Side-chain changes in a minibinder against ubiquitin-like protein 4A-A

The target was ubiquitin-like protein 4A-A from Oncorhynchus mykiss.

Target sequence: MILTVKPLQGKECNVQVTEDEKVSTVKELVSERLNIPASQQRLLYKGKALADEHRLSDYSIGPEAKLNLVVRPAGERSGVAGMASSSSAVGGVWQTLSTVLAKHFSPADAAKVQEQLVKDYERSLRQLSMDDIERLAGRLLHPDSEGMDTSYMD

Starting binder: NSSSAASRALAIIIALIVALLVKRMKKYSDNPRIRRAIKNTAYEFVREATDDEEIRTALIDFIDRQ

Backbone model:
Amino acid sequence: MILTVKPLQGKECNVQVTEDEKVSTVKELVSERLNIPASQQRLLYKGKALADEHRLSDYSIGPEAKLNLVVRPAGERSGVAGMASSSSAVGGVWQTLSTVLAKHFSPADAAKVQEQLVKDYERSLRQLSMDDIERLAGRLLHPDSEGMDTSYMD
Amino acid sequence: NSSSAASRALAIIIALIVALLVKRMKKYSDNPRIRRAIKNTAYEFVREATDDEEIRTALIDFIDRQ
């Protein structure tokens, strides 16, 4: 089944789980998608906090249920564990960015930059149409050379 | 290198993140140390995020234009 997890700020994400899964498993999936360590996550269903050792069925959570996510910004994330559990292409890109930020910024500044970039990223996706994003990428990457050329080169 | 469909989708994500980095760089225009650090981060991020040289060149050129 697919659950919708909505942070207080930012875009919802969907996670695919079974109703027998533990809350901790859901937090790990959310960590992969939003780069928020599971230890800093607090999941709520109908206003009730979910305990890690309980299963989704213990709270009668069914298909397409909507969970609220509360994240405590502790000033600095334990980002290594959360980022290591990310398996999506987006999570991998954010992990790469975090690694590079650490080379050029202090730990406090790197965390601040990444948090602001994540917020800006989600806002930009909502405000830019998918057509605008594809046109921007096309201009930067010149993808038309592949589609216009009928030569097959090895 | 030729780009693949997966590489193209990843490139869109990388390009958006680079554009956001540049937007942050412009916000800190009064601090050349921070601006340089952000620009260097954008260059290295592009190099680490993809192995496709066409994507790298296009995004590095974009960063240079900023």
């Amino acid at each position: 089944m697919i659950l919708t997890v909505k942070p207080l700020q930012g875009k919802e994400c969907n996670v695919q789980v079974t109703e027998d899964e533990k809350v901790s498993t859901v937090k790990e999936l959310v960590s992969e998608r939003l780069n928020i360590p599971a230890s800093q996550q607090r999941l709520l269903y109908k206003g009730k906090a979910l305990a890690d050792e309980h299963r989704l069925s213990d709270y009668s959570i069914g298909p397409e249920a909507k969970l609220n996510l509360v994240v405590r910004p502790a000033g600095e994330r334990s980002g290594v564990a959360g980022m290591a559990s990310s398996s999506s292409a987006v999570g991998g890109v954010w992990q790469t960015l975090s690694t590079v930020l650490a080379k050029h910024f202090s730990p406090a500044d790197a965390a601040k930059v990444q948090e602001q970039l994540v917020k800006d990223y989600e806002r930009s996706l909502r405000q830019l149409s998918m057509d605008d994003i594809e046109r921007l990428a096309g201009r930067l990457l010149h993808p038309d050379s592949e589609g216009m050329d009928t030569s097959y080169m090895d | 290198n030729s780009s693949s469909a997966a590489s193209r989708a990843l490139a869109i994500i990388i390009a958006l993140i680079v554009a956001l980095l540049v937007k942050r760089m412009k916000k800190y225009s009064d601090n050349p140390r921070i601006r340089r650090a952000i620009k260097n981060t954008a260059y290295e991020f592009v190099r680490e995020a993809t192995d496709d040289e066409e994507i790298r060149t296009a995004l590095i050129d974009f960063i240079d234009r900023q």

All structures and effects on binding described here were predicted by computation, and none was measured.

1. The first variant combined the binder changes R24L, T41V and A58S and was expected to enhance affinity. In helix 2, valine kept threonine's contacts with target V100 and L101 and added H104 and F105, plausibly suiting this largely nonpolar patch. In helix 3, S58 gained a hydrogen bond to the backbone of target L141, while R24L in helix 1 gave up a salt bridge to target D120. Their separate contributions were unknown, and all three entered the parent sequence.

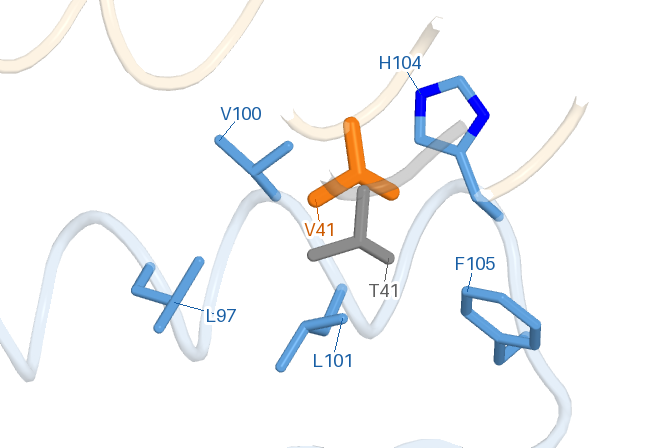
T41V beside target V100, L101, H104 and F105, with the old side chain gray, the new one orange and target residues blue. The close-ups each come from a single predicted structure, whose polar contacts are dashed; the discussion ignores those that don't recur across predictions.

2. E48G, I60G and F62Y left predicted affinity about the same. Tyrosine in helix 3 lay against target L140, as phenylalanine had, and also reached M153. The glycines replaced side chains with little or no target contact, which may explain why their loss was tolerated. The parent sequence was kept.

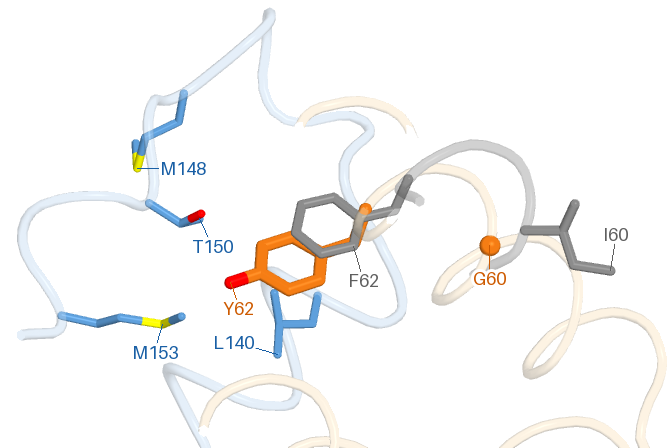
F62Y and I60G, shown with target L140, M148, T150 and M153.

3. L16Q, L20F and K23I, all in helix 1, were expected to reduce affinity greatly. Both leucines had rested on target Y121 and M153, and binder K23 had formed a salt bridge with target D154. The variant could not be placed reliably on the target, so lost nonpolar packing and lost charge pairing were only possible explanations. It was discarded.

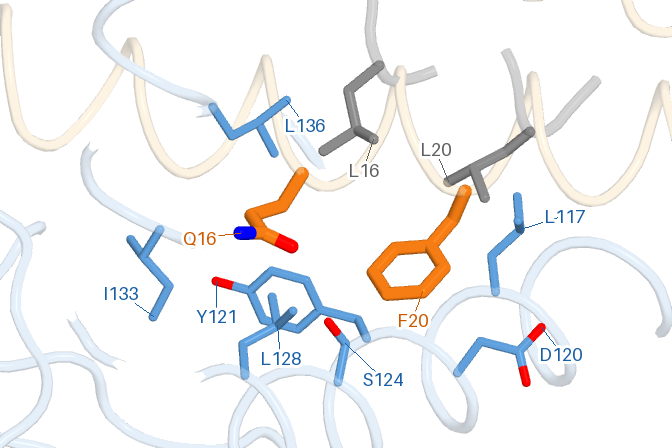
L20F and L16Q, shown with target L117, D120, Y121 and S124.

4. A slight enhancement of affinity was predicted for A19H with F45L. In helix 1, alanine had touched target M153, whereas the larger histidine lay against L136 and L140. In helix 2, leucine retained target T96 and L97 but lost V93, which binder I13 and I17 now contacted. Either change could have supplied the small gain, and both were carried forward.

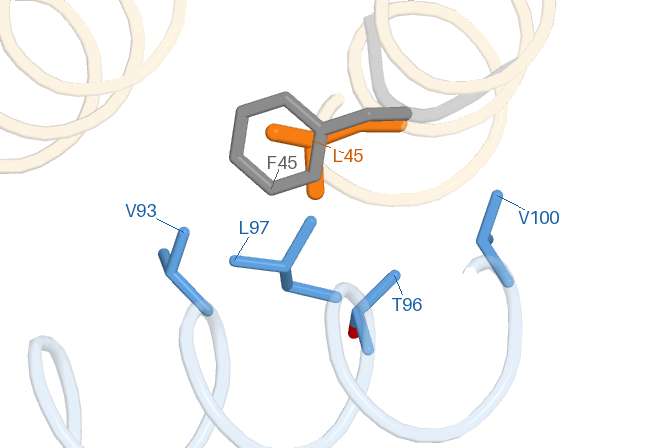
F45L beside target V93, T96, L97 and V100.

5. The variant with I13T, L20H and S58A was expected to reduce affinity. Binder I13 in helix 1 had nestled against target V90 and V93, but the smaller, more polar threonine only grazed other residues. S58A removed the hydrogen bond to target L141. Binder H20 made new hydrogen bonds to target S124 and the D120 backbone, apparently without compensating. The whole binder also shifted, making the cause hard to assign, and the parent sequence stood.

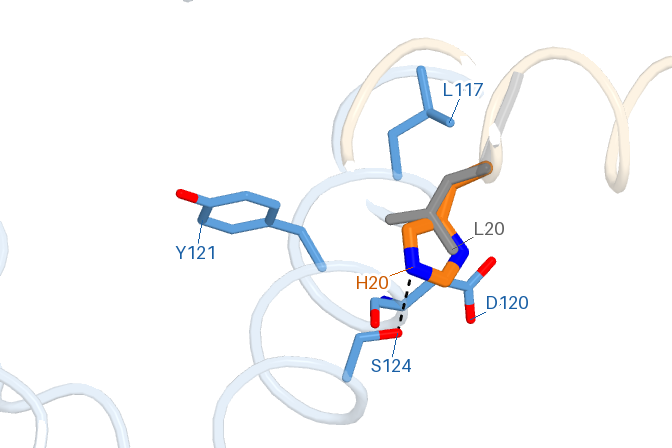
L20H near target D120, Y121 and S124, with the old binder superimposed on the new pose.

6. Together, L21I and D61Q were expected to enhance affinity. Isoleucine in helix 1 met target L117 just as leucine had, and position 61 in helix 3 only brushed target P143 before and after. These nearly unchanged contacts did not explain the gain. The variant became the parent sequence.

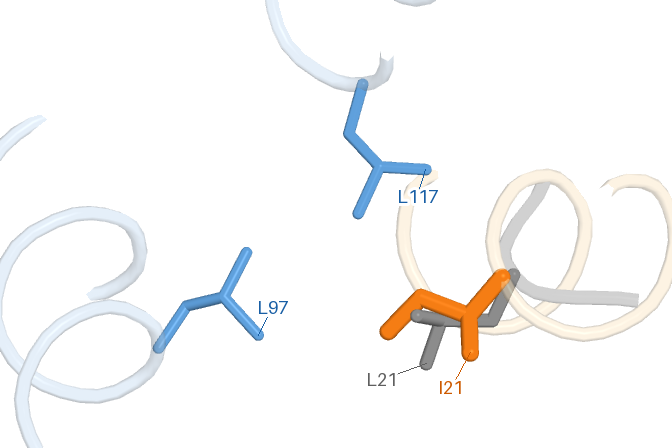
L21I beside target L97 and L117.

7. A large reduction in predicted affinity followed A11F, I17F and F62W. In helix 1, F11 reached target A137 and L141, and F17 added target V90 to isoleucine's contacts with V93, W94 and Y121. Binder W62 stayed on target L140. However, binder A15 lost target L140 and L141, and binder I12 lost A137, suggesting that the bulkier rings disturbed the close fit of their neighbours. None was kept.

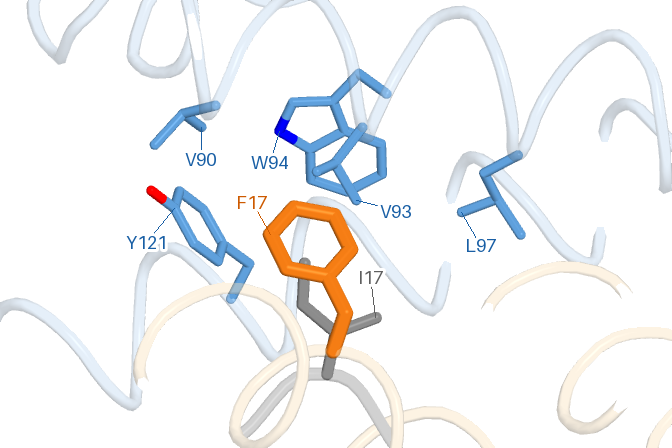
I17F among target V90, V93, W94, L97 and Y121.

8. A37V and R65Y were expected to reduce affinity. Valine in helix 2 added target H104 to alanine's contact with F105, while tyrosine in helix 3 lost arginine's faint contact with target P143. Elsewhere, binder A15 and V18 lost packing in the target's A137 to L141 stretch, so a local gain may have come at the expense of helix 1. The parent sequence was retained.

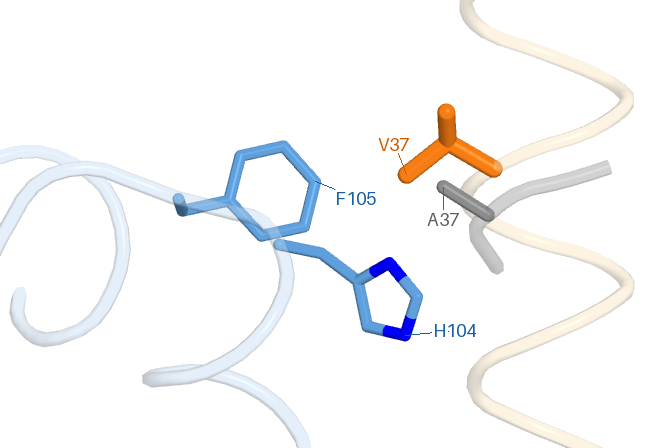
A37V beside target H104 and F105.

9. Combining A9R, E48G and F62Y was expected to enhance affinity. Alanine in helix 1 had no lasting target contact, but arginine extended to G82 in a target loop. Glycine in helix 2 loosened the contact with target T96, and Y62 remained on target L140. E48G and F62Y had brought no gain in variant 2, which hinted at a role for A9R, although that variant also carried I60G and had a different parent. All three changes joined the parent sequence.

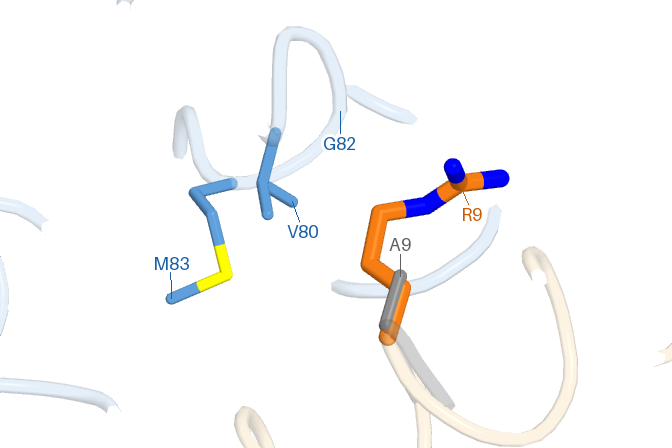
A9R beside target V80, G82 and M83.

10. With L20D and L24Y, affinity was predicted to fall. Binder L20 had packed against target D120 and Y121, and aspartate exchanged that packing for a hydrogen bond to the Y121 backbone. Placing a negative charge near target D120 may also have been unfavorable. Binder Y24 made firmer contact with target V113 than leucine had, but the pair was dropped.

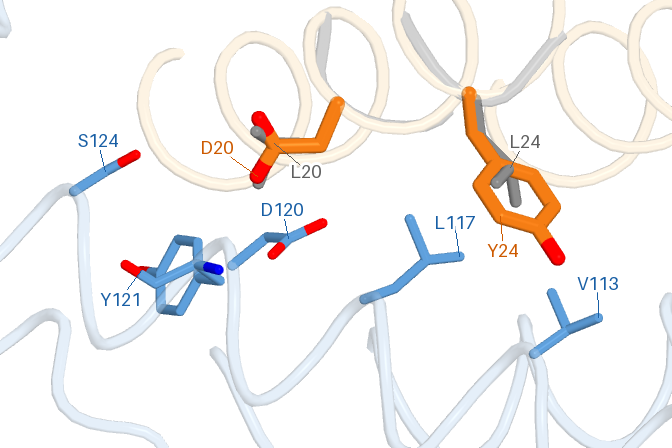
L20D and L24Y with target V113, L117, D120 and Y121.

11. I13T, I38L and R47Y were expected to reduce affinity sharply. Threonine kept target V90 but lost isoleucine's contact with M83. In helix 2, L38 sat more firmly on target F105, and position 47 had no stable target contact in either form. Weaker nonpolar packing at position 13 was a plausible cause, as in variant 5. The parent sequence stayed in place.

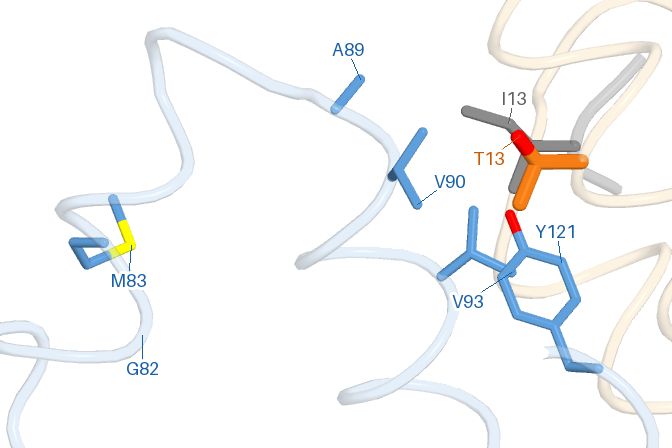
I13T near target M83, A89, V90 and V93.

12. Little difference in affinity was predicted for I34L with T57D. Leucine in helix 2 reached target F105, which isoleucine had not, but binder A37 lost its own contact with that ring, so one contact may simply have replaced another. Position 57 in helix 3 remained without a steady target partner. Neither change was adopted.

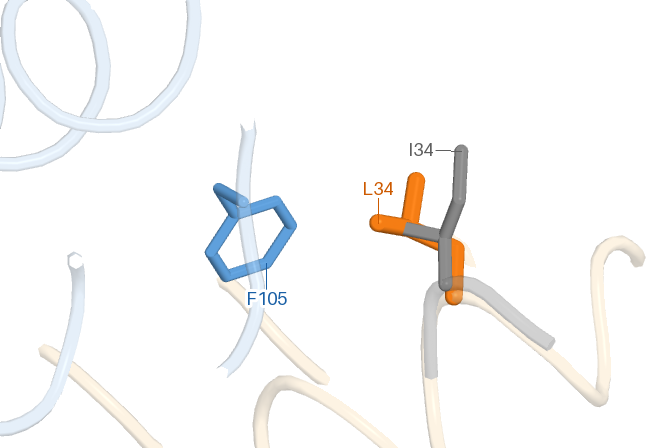
I34L beside target F105.

13. Pairing I13T with G48E was expected to reduce affinity greatly. Glutamate restored packing against target T96, while threonine left target M83 and V90 for Y121. Binder I17 and L45 also lost target V93. Like variants 5 and 11, this suggested that the patch preferred isoleucine's larger nonpolar surface, though I13T had not been tested alone. The variant was set aside.

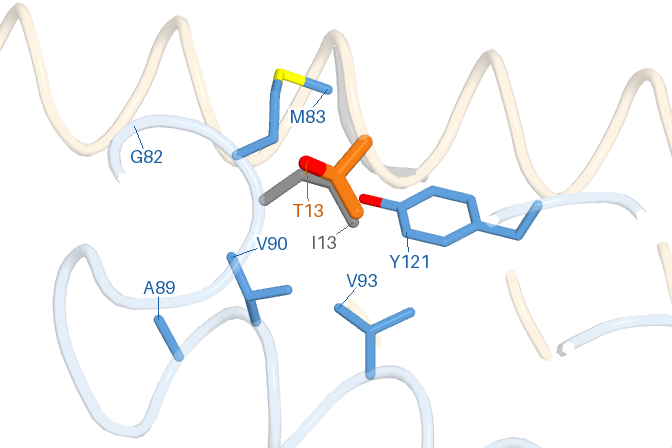
I13T shown with target M83, V90, V93 and Y121.

14. L20H and L45F left expected affinity essentially unchanged. Histidine preserved leucine's packing against target D120 and Y121 and added hydrogen bonds to S124 and the D120 backbone. Binder F45 held target V93 and L97 but not T96. Position 20 thus seemed able to accept a polar ring when its packing survived. The parent sequence was not replaced.

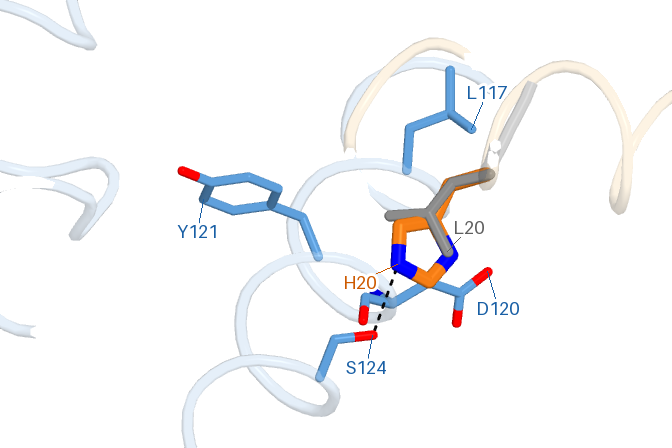
L20H beside target L117, D120, Y121 and S124.

15. For R9L, H19Y and L45F, the prediction was a steep reduction in affinity. Binder L9 lost target G82 and only skimmed M130, and binder Y19 kept target L136 but lost L140. F45 had the same partners as leucine, while binder I12 and I13 both parted from target M83. These losses pointed toward helix 1 without singling out a change, and the variant was rejected.

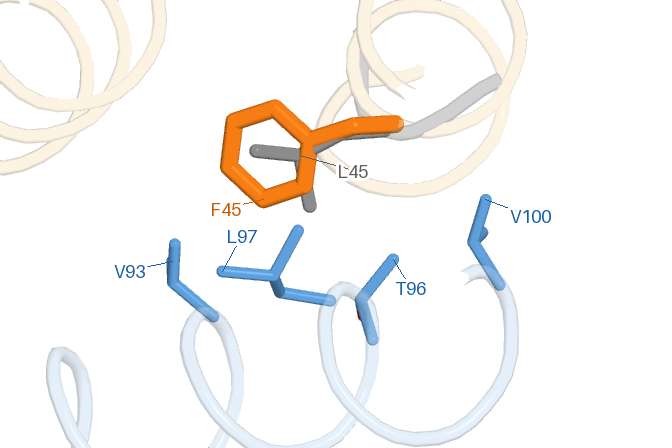
L45F near target V93, T96 and L97, with the old binder superimposed on the new pose.

16. R9L with E44D was expected to have little effect on affinity. This time leucine held target G82 and added M83, suggesting that arginine's charge was not essential. In helix 2, the shorter aspartate kept glutamate's contact with target V100 and its hydrogen bond to H104, though it no longer packed against that histidine. The parent sequence remained as it was.

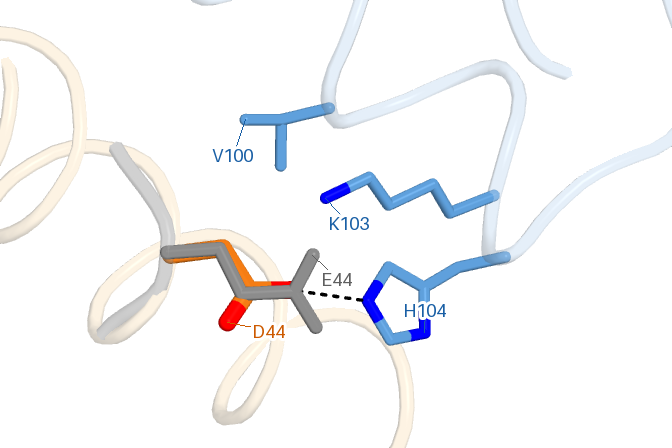
E44D beside target V100, K103 and H104.

17. The changes R9I, L20K and G48H were expected to reduce affinity severely. Binder I9 lost target G82, and H48 made only glancing contacts. Lysine formed hydrogen bonds to target S124 and the M153 backbone but gave up leucine's packing against Y121. With binder I12 and I13 also leaving target M83, the new polar contacts appeared a poor trade for nonpolar ones. Nothing was carried forward.

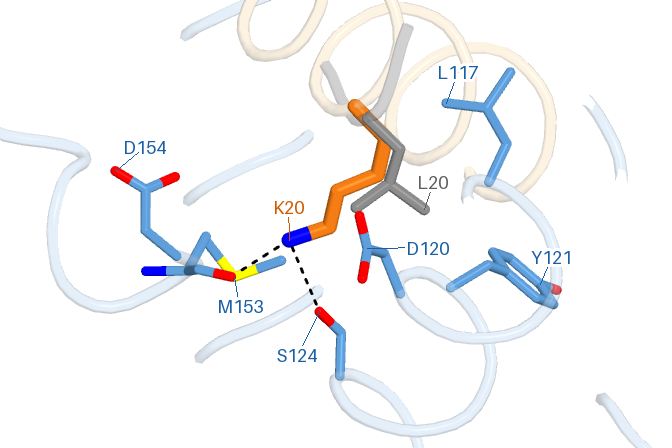
L20K with target D120, Y121, S124 and M153.

18. Predicted affinity dropped greatly with R8Y, L10Y and A15L in helix 1. Binder Y8 replaced a salt bridge to target E134 with a hydrogen bond and reached V70, V71, P73 and M130. Y10 pressed more closely on target A89 and V93, and L15 kept alanine's partners. Yet binder R9, I12 and I13 lost target G82, A137 and M83, respectively, so the added bulk may have displaced the helix. These changes were not retained.

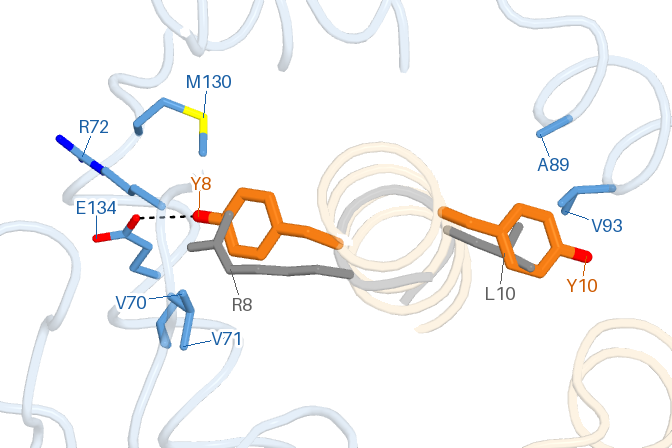
R8Y and L10Y with target V70, V71, A89, V93 and E134, the old binder overlaid on the new pose.

19. L20R and E44N were expected to reduce affinity. Arginine formed a hydrogen bond to target S124, but lost leucine's contact with Y121 and brought its positive charge close to target R123. Binder N44 kept the hydrogen bond to target H104, making position 20 the likelier cause. The salt bridge from binder R8 to target E134 also disappeared, and the parent sequence was kept.

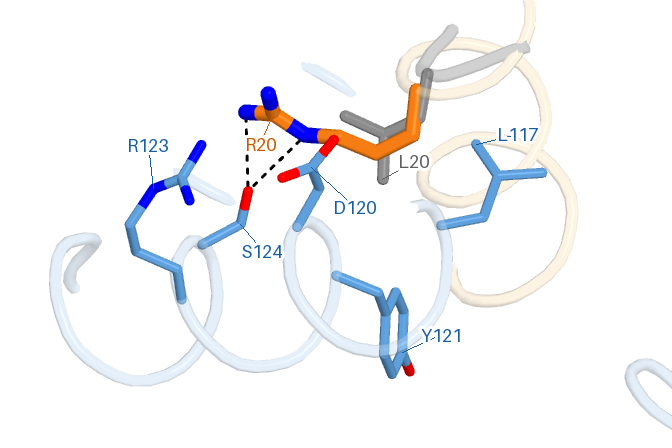
L20R beside target D120, Y121, R123 and S124.

The best design was variant 9, which was expected to enhance affinity greatly over the starting binder and had a confidently predicted interface. It carried A9R, A19H, L21I, R24L, T41V, F45L, E48G, A58S, D61Q and F62Y.

Final binder: NSSSAASRRLAIIIALIVHLIVKLMKKYSDNPRIRRAIKNVAYELVRGATDDEEIRTSLIQYIDRQ

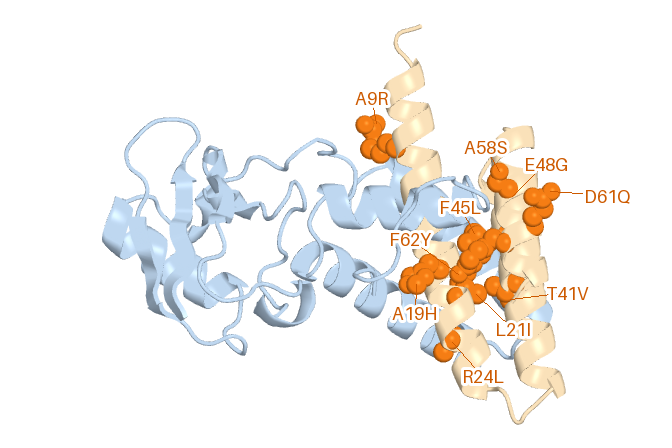
The final complex, with the target pale blue, the binder pale orange and side chains that differ from the start as orange spheres.

The predictions favored a mostly nonpolar interface centred on binder helix 1. There, I12 and I13 met target M83, while L16, I17, L20 and I21 together covered target V93, W94, L117 and Y121. Small A15, with V18 and H19, fitted against the target's L136 to L141 stretch. Near the start of that helix, R8 paired with target E134, and position 9 could reach target G82 with either arginine or leucine.

On helix 2, the favored design placed nonpolar V41 and L45 against target V93 to L101, and a hydrogen-bonding side chain at position 44 beside target H104. On helix 3, it had S58 bonded to the backbone of target L141, with L59 and an aromatic residue at position 62 against target L140.

Because changes always came in groups, the cautions remained inferences. The predictions disfavored variants with threonine at binder position 13, a charged residue of either sign at position 20, or several bulkier side chains among positions 8, 10, 11, 15 and 17. They generally favored modest changes that preserved the packing of helix 1 over new contacts gained at its expense.